User: The target is a 3-hydroxyacyl-ACP dehydratase from Desulfovibrionaceae: MLLVDILVASEQGAGRVETTLPGDGPAAGEGGTISPLVFVELLAQTYAAIRGWELAAAGLPIPGGYLVGVQRFVVQGRARGGEKLVVDVETVGEFEGFYVVEGRISQGGDVVATGNIKLWIPPAAR

The starting binder is a nanobody: QVQLVESGGGLVQPGRSLRLSCAASGYTISPYRMAWYRQAPGKQRELVASISITGSTNYADSVKGRFTISRDNGKNTVYLQMNSLKPEDTAVYYCNVVRGNYWGQGTQVTVSS

Predicted complex (target, then binder):
Amino acid sequence: MLLVDILVASEQGAGRVETTLPGDGPAAGEGGTISPLVFVELLAQTYAAIRGWELAAAGLPIPGGYLVGVQRFVVQGRARGGEKLVVDVETVGEFEGFYVVEGRISQGGDVVATGNIKLWIPPAAR
Amino acid sequence: QVQLVESGGGLVQPGRSLRLSCAASGYTISPYRMAWYRQAPGKQRELVASISITGSTNYADSVKGRFTISRDNGKNTVYLQMNSLKPEDTAVYYCNVVRGNYWGQGTQVTVSS
Repeated sequence: MLLVDILVASEQGAGRVETTLPGDGPAAGEGGTISPLVFVELLAQTYAAIRGWELAAAGLPIPGGYLVGVQRFVVQGRARGGEKLVVDVETVGEFEGFYVVEGRISQGGDVVATGNIKLWIPPAAR
Repeated sequence: QVQLVESGGGLVQPGRSLRLSCAASGYTISPYRMAWYRQAPGKQRELVASISITGSTNYADSVKGRFTISRDNGKNTVYLQMNSLKPEDTAVYYCNVVRGNYWGQGTQVTVSS
């Protein structure tokens, strides 16, 4: 399920996406909110969009990637469906195809969730 | 045309406080780690404080407990609250976007009787 709408900023493995998810769709929780179960995937898709944009701008192939870990993920608030979410990500570690990415989701200036995800993006042997 | 503009420096007596601001334009700082550095005459530029996109902070030992870095992504601005200033804090203070390699012009802080 594609969760991201608009790439707002991207540089060197960091960036911002803006997106709006319906309060009655597959990402919905109770009472028109967005399910917290979606937030990790939202961070992963945001990073994939950032990385894909950077690679495409460089004329390089866009590899697939795998979410292989979650660390220190904290839900700090509720997100309303139908209202804009802001997703910020930053690469904070890289080793032989593994990437550690710090992420933050906010809405209306309020932090909704933060955490780190780990991705495996296979090196050019594909 | 990325600009980082530091402000809030000045001449103050020891024990006093200053609050530095770094306003960014042409660049959205929210997805980036931000930092304050300082450079005293004849010395290398040194890290003072940094703040991650999630609000995690780091401080040089020499300022820990006295200085506080913060950010306001809505205003695209980073702050450095400097309390209990000492003469050894005298330096030009620079704001930095760590991964973007963008620097401000600096603001002078002088702590002297």

Where does it sit?

Model: It is modelled mainly against the target's strands, where acidic Glu11, Asp88, Glu90 and Glu102 lie among small residues such as Ala14 and Gly15. Numbering is sequential along each chain, not by an antibody scheme. All structures and binding effects here are computed, and confirming them would take experiments.

User: Binder Tyr32, in CDR1, rests against target Glu11 and Ala14. True or false: Tyr32Arg is predicted to favor binding.

Model: True. Arg32 keeps the Ala14 contact, forms salt bridges with target Glu11 and Glu90, and hydrogen-bonds to Gln12 and the Glu11 backbone. A positive charge between two acids probably explains the gain. This mutant becomes the template, the best design so far, on which substitutions are made and judged.

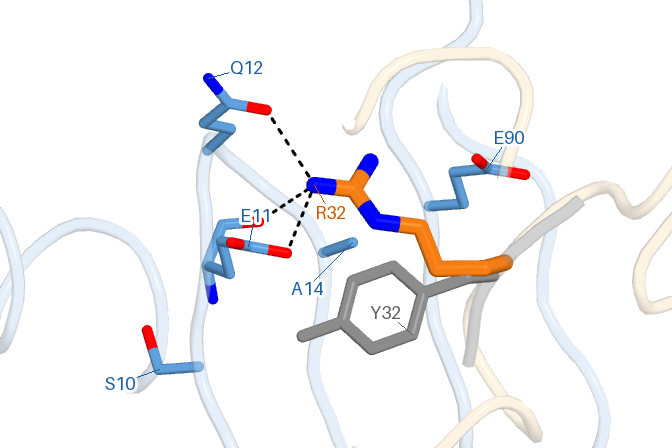
Tyr32Arg near target Glu11, Gln12 and Glu90, with the old side chain gray, the new one orange and target residues blue. Each close-up shows one of several predicted models, with close polar atoms joined by dashes; some don't hold up in repeat predictions, and the text doesn't count them.

User: Binder Thr28 grazes target Ala9, while Ile53 in CDR2 lies against target Asp88, Val89, Glu90 and Glu102. Describe the change in predicted affinity from Thr28Val with Ile53Glu.

Model: Predicted affinity falls sharply, and no reliable binding arrangement emerges. Glu53 would put a negative charge among target acids, a plausible cause, though the two substitutions aren't separated.

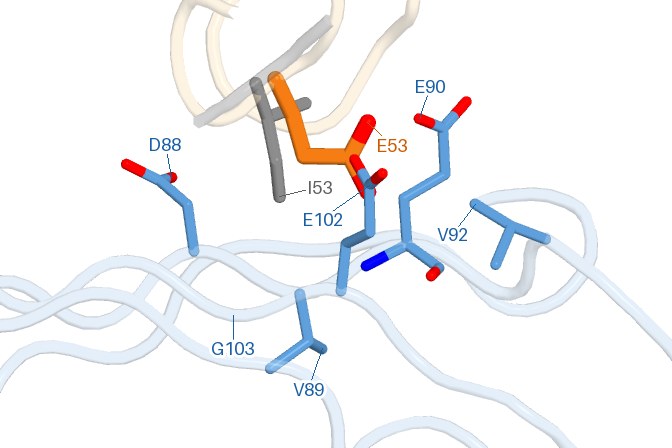
Ile53Glu laid onto the template's pose, near target Asp88, Glu90 and Glu102.

User: Next to Ile53, binder Thr54 contacts target Glu102 and Thr114. What's Ile53Leu with Thr54Ser likely to do to binding?

Model: Likely diminish it. The mutant can't be placed with confidence. Both substitutions look conservative, but each removes a branch near the backbone, so shape may matter at one or both positions.

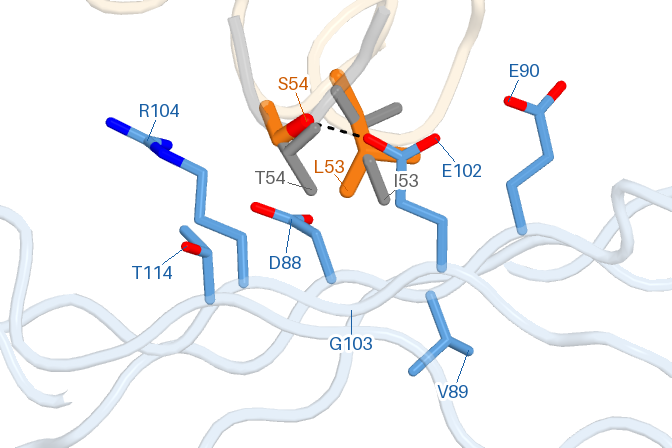
Ile53Leu and Thr54Ser near target Val89, Glu102 and Thr114.

User: Binder Ser30 hydrogen-bonds to target Arg16 and Asp88, and Arg99 in CDR3 brushes target Gln12 and Glu90 through Val92. If we swap in Ser30Arg and Arg99Thr, does the binder hold on any differently?

Model: Not really; predicted binding is about the same, so the template stays. Arg30 forms a salt bridge with target Glu11 and Thr99 hydrogen-bonds to target Glu90, but Ser30's bonds go and binder Tyr27 loses Glu11. Gains and losses may cancel.

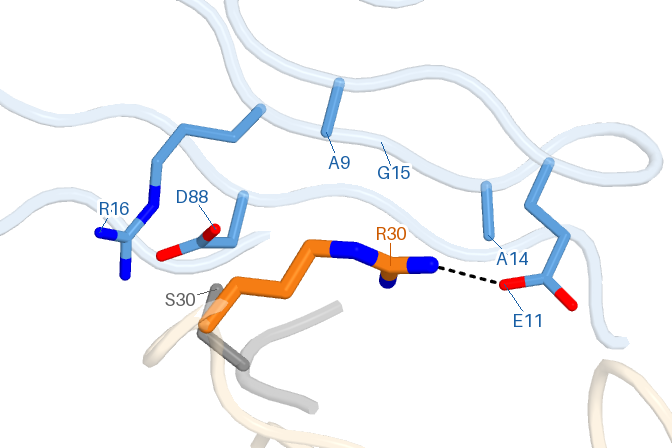
Ser30Arg near target Glu11, Arg16 and Asp88.

User: True or false: Ser30Tyr, replacing that same partner of target Arg16 and Asp88, is predicted to favor binding.

Model: False; it is predicted to disfavor binding strongly. No dependable pose is found. A rigid ring may not fit where small serine does and where flexible arginine can bend away.

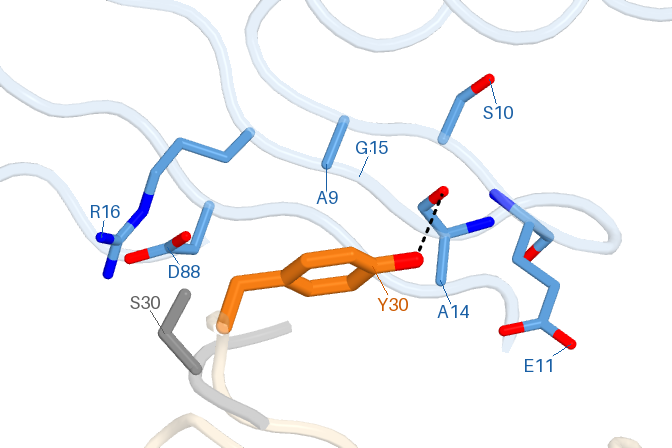
Ser30Tyr near target Gly15, Arg16 and Asp88.

User: Binder Ser56 has no lasting target contact, and Gly100 just reaches target Gln12. Describe the change in predicted affinity from Ser56Asp with Gly100Val.

Model: Predicted affinity rises, and both join the template. The contacts don't explain why: Val100 only skims target Glu11 and Gln12, Asp56 sits near the like charge of target Glu102, and binder Thr54 loses its contact with that glutamate. Neither substitution can be credited alone.

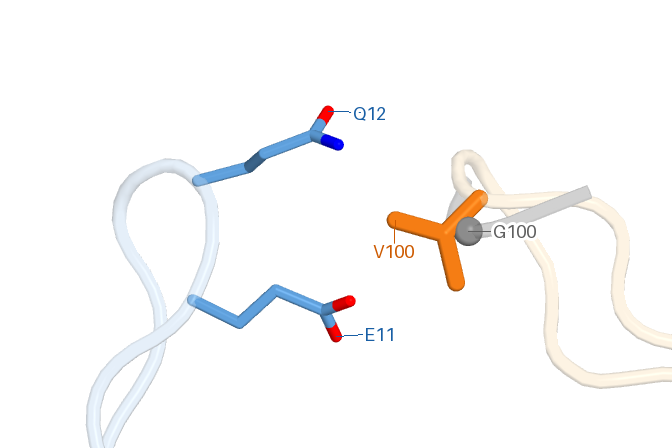
Gly100Val near target Glu11 and Gln12.

User: Binder Arg99 now leans on target Val92 and hydrogen-bonds to its backbone. What's Arg99Lys likely to do to binding?

Model: Likely nothing, and the template keeps arginine. Lys99 makes only glancing contact with target Gln12 and Thr91, suggesting that the Val92 interactions contribute little.

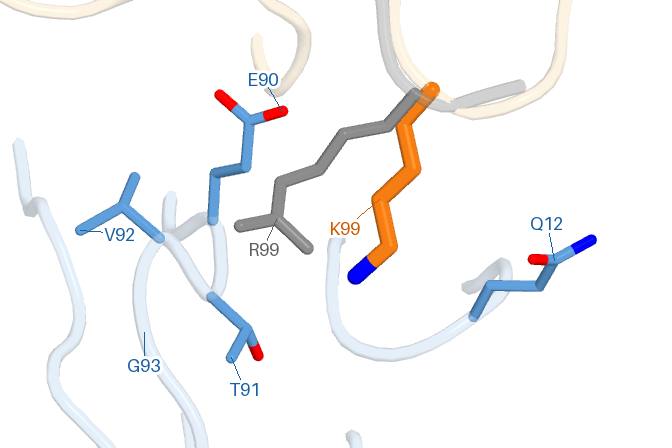
Arg99Lys near target Gln12, Thr91 and Val92.

User: Binder Arg32 bridges target Glu11 and Glu90 and touches Ala14. If we swap in Arg32Asn, does the binder hold on any differently?

Model: Yes, its predicted hold weakens. Asn32 scarcely reaches target Ala14 and Glu90, and binder Tyr27 loses its hydrogen bond to Glu11. The short, neutral amide can't replace the salt bridges, which probably accounts for the drop.

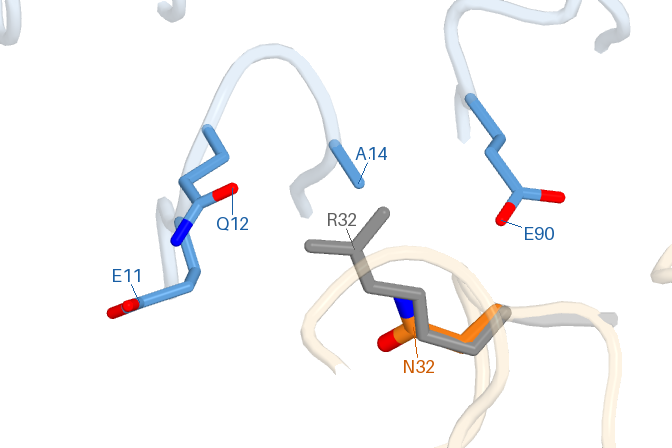
Arg32Asn near target Glu11, Ala14 and Glu90.

User: Binder Tyr27 lies against target Glu11 and hydrogen-bonds to it. True or false: Tyr27Gly is predicted to favor binding.

Model: False; it is predicted to disfavor binding. Gly27 makes no stable contact, and binder Ser30 loses its bonds to target Arg16 and Asp88. Besides removing a partner for Glu11, glycine may loosen CDR1.

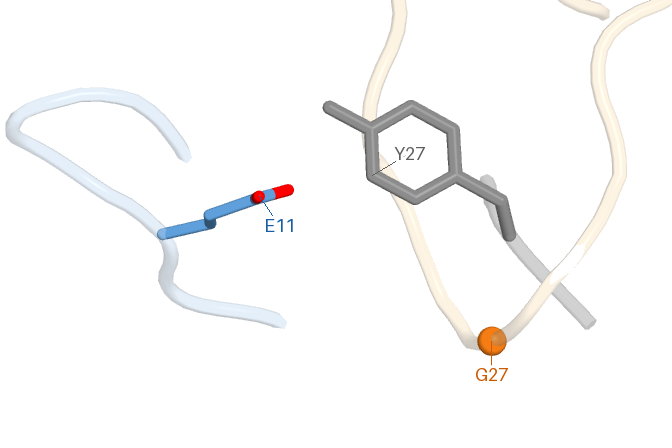
Tyr27Gly near target Glu11.

User: Describe the change in predicted affinity from Tyr27Ser, which puts a smaller hydroxyl-bearing residue in place of that Glu11 partner.

Model: Predicted affinity falls. Ser27 also fails to engage the target steadily. A hydroxyl alone seems insufficient without the ring that carries it out to target Glu11.

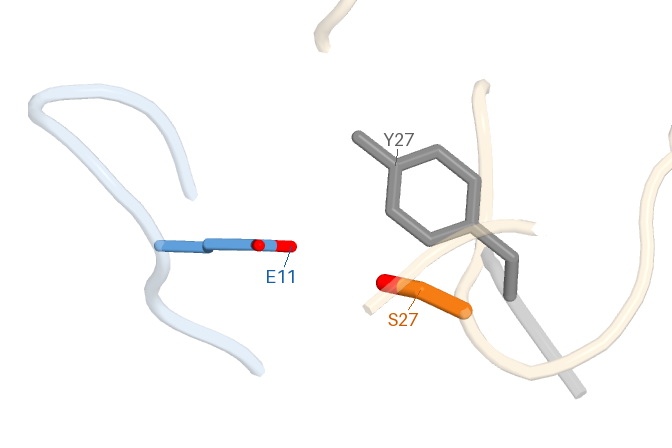
Tyr27Ser near target Glu11.

User: Binder Pro31 sits on target Ala14 and Gly15. What's Pro31Phe likely to do to binding?

Model: Likely enhance it, so Phe31 enters the template. It keeps both contacts and extends to target Ala9 and Asp88. Alanines and glycine leave a shallow surface that a flat ring probably covers better than proline.

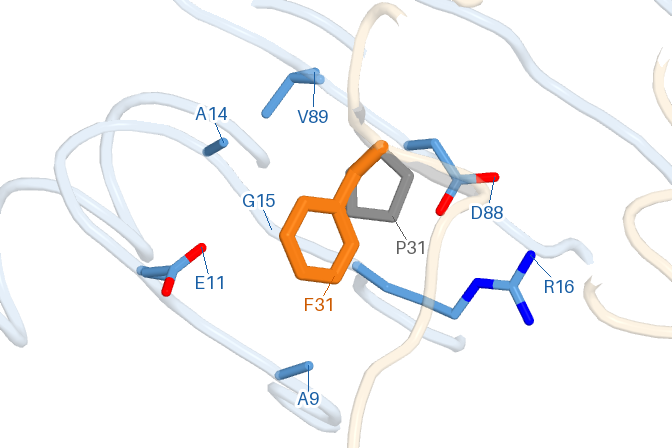
Pro31Phe near target Ala9, Ala14, Gly15 and Asp88.

User: Binder Arg32 still pairs with target Glu11 and Glu90. If we swap in Arg32Ser, does the hold change?

Model: Yes, the binder is predicted to hold on far less well. Ser32 has just a faint contact with target Glu90, and binder Tyr27 again loses its bond to Glu11. As with asparagine, missing charge and reach are the likely reasons.

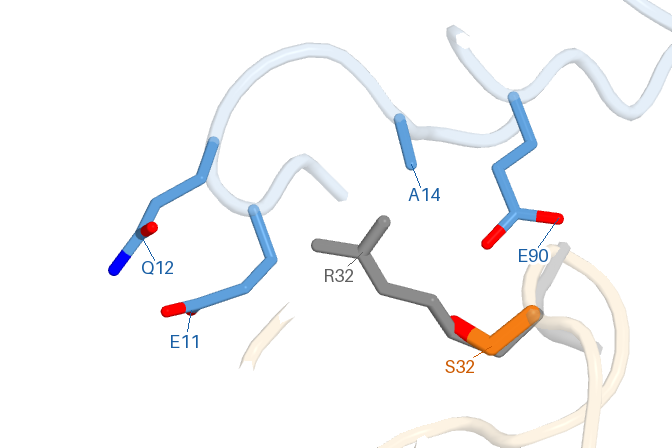
Arg32Ser near target Glu11 and Glu90.

User: Binder Tyr27 bonds to target Glu11, and Thr28 now grazes target Arg16. True or false: Tyr27Phe with Thr28Ser is predicted to favor binding.

Model: False; predicted binding is much worse. Phe27, lacking the hydroxyl, hardly meets Glu11, Ser28 has no steady contact, and binder Ser30 loses its bond to target Asp88. Losing the tyrosine's hydrogen bond fits the other position 27 results, but Thr28Ser may share the blame.

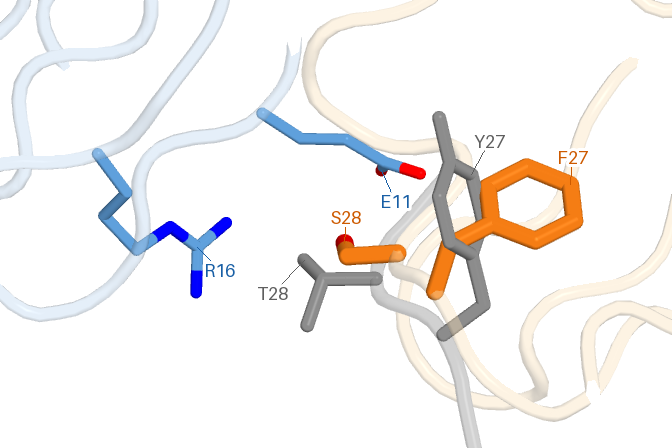
Tyr27Phe and Thr28Ser near target Glu11 and Arg16.

User: Describe the change in predicted affinity from Thr28Ile alone, at that light contact with target Arg16.

Model: Predicted affinity rises, and the template takes Ile28. It lightly touches target Val8, Ala9 and Arg16, while binder Ile53 regains a contact with target Glu90. Extra nonpolar surface may help, though such faint contacts explain the gain only partly.

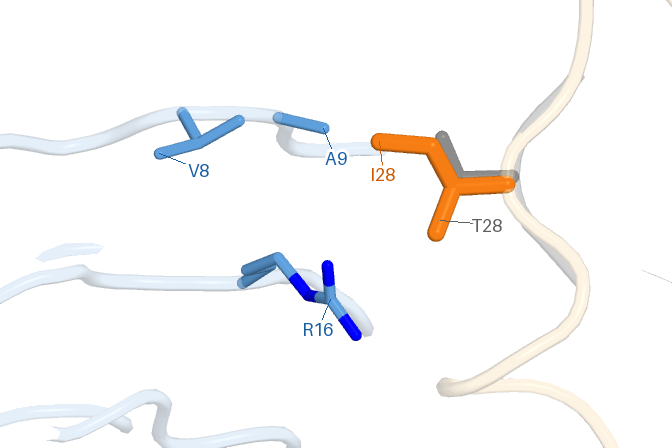
Thr28Ile near target Val8, Ala9 and Arg16.

User: Binder Thr54 rests on target Thr114. What's Thr54Lys likely to do to binding?

Model: Likely diminish it greatly. No trustworthy pose results, even though target Glu102 offers an opposite charge nearby. Lysine may be too long for this spot.

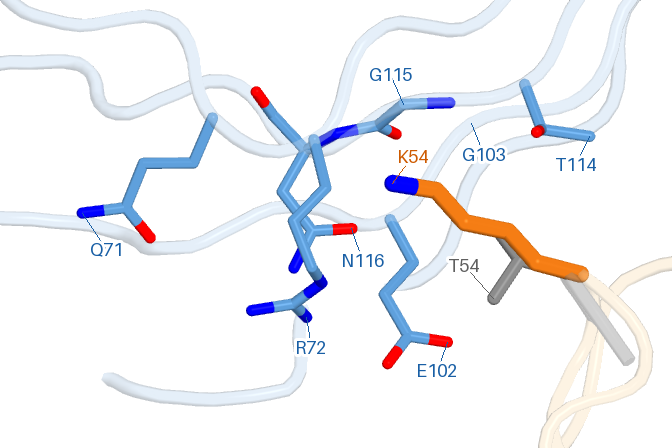
Thr54Lys laid onto the template's pose, near target Arg72, Glu102 and Thr114.

User: If we swap in Thr54Asp at that same Thr114 contact, does the binder hold on any differently?

Model: Yes, it loses much of its predicted hold, again with no clear placement. Target Glu102 may repel aspartate. Since both charges fare badly, the position probably suits a compact, neutral side chain.

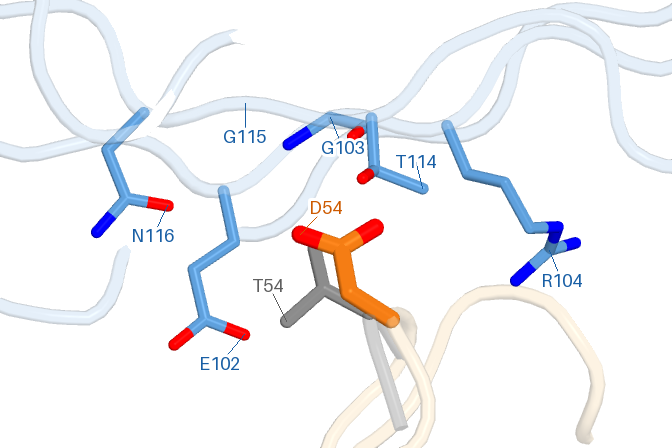
Thr54Asp laid onto the template's pose, near target Glu102, Arg104 and Thr114.

User: Binder Arg32 engages target Glu11, including its backbone, and Glu90. True or false: Arg32Lys is predicted to favor binding.

Model: False; it is predicted to disfavor binding heavily. Lys32 keeps the Glu90 salt bridge but loses Glu11, as does binder Tyr102, which had hydrogen-bonded to it. Charge alone seems inadequate: arginine's broad guanidinium group can span both acids, whereas lysine's amine serves one.

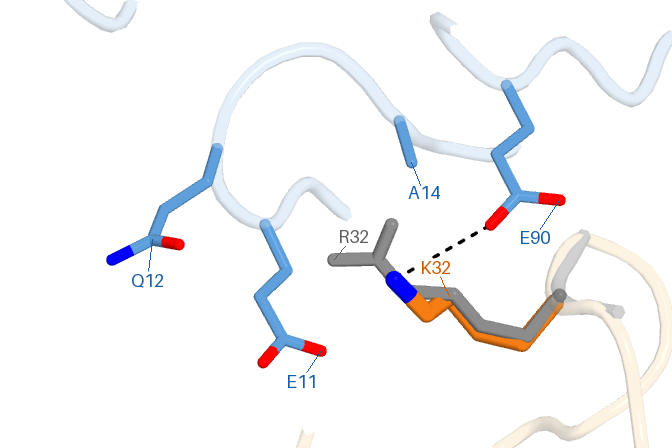
Arg32Lys near target Glu11 and Glu90.

User: Binder Tyr27 bonds to target Glu11, and Phe31 covers target Ala9, Ala14, Gly15 and Asp88. Describe the change in predicted affinity from Tyr27Lys with Phe31Arg.

Model: Predicted affinity falls steeply, and the binder finds no convincing position. Positive charges apparently can't stand in for these rings, even on an acidic surface, though either substitution could be responsible.

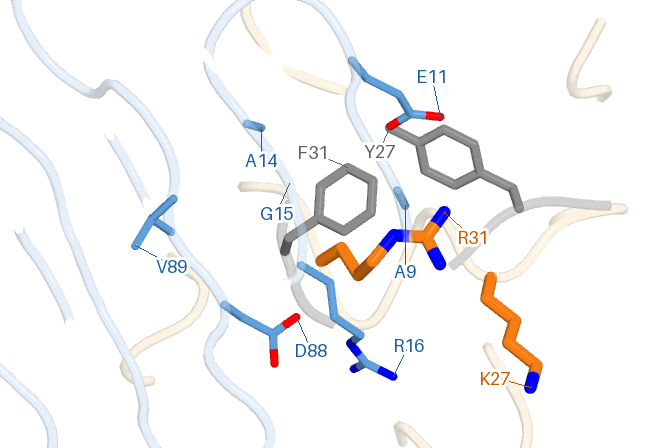
Tyr27Lys and Phe31Arg laid onto the template's pose, near target Glu11, Ala14, Arg16 and Asp88.

User: Which design comes out best?

Model: The one carrying Thr28Ile, Pro31Phe, Tyr32Arg, Ser56Asp and Gly100Val. Its interface is confidently modelled, and it is predicted to bind far better than the start: QVQLVESGGGLVQPGRSLRLSCAASGYIISFRRMAWYRQAPGKQRELVASISITGDTNYADSVKGRFTISRDNGKNTVYLQMNSLKPEDTAVYYCNVVRVNYWGQGTQVTVSS

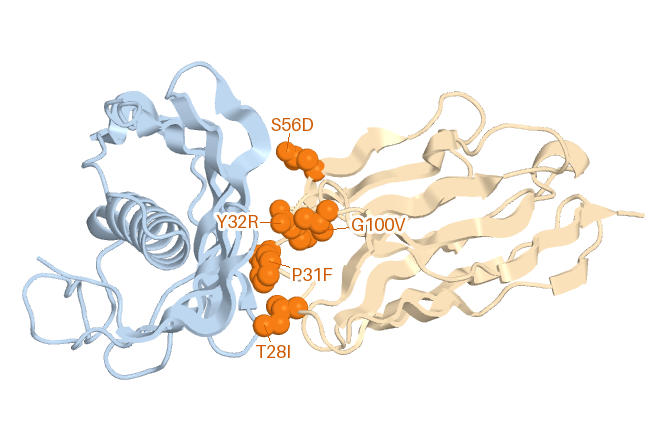
The final complex, with the target pale blue, the binder pale orange and side chains that differ from the start as orange spheres.

User: What does this target want from a binder?

Model: The predictions favor an interface led by CDR1: arginine at 32 spanning target Glu11 and Glu90, tyrosine at 27 reaching Glu11, and phenylalanine at 31 covering the target's alanine and glycine patch. Serine suits binder position 30, bonding to target Arg16 and Asp88, and nonpolar isoleucine helps at 28.

In CDR2 they favor neutral, branched Ile53 and Thr54 against the target's strands. Binder position 99 is more tolerant, and Asp56 and Val100 are supported only as a pair.

They argue against shortening Arg32, even to lysine, replacing Tyr27, putting a bulky ring at 30 or placing either charge at 54. Less certainly, they disfavor an acid at 53. Although the site is acidic, positive charge appears to pay only where the side chain's shape and reach also fit.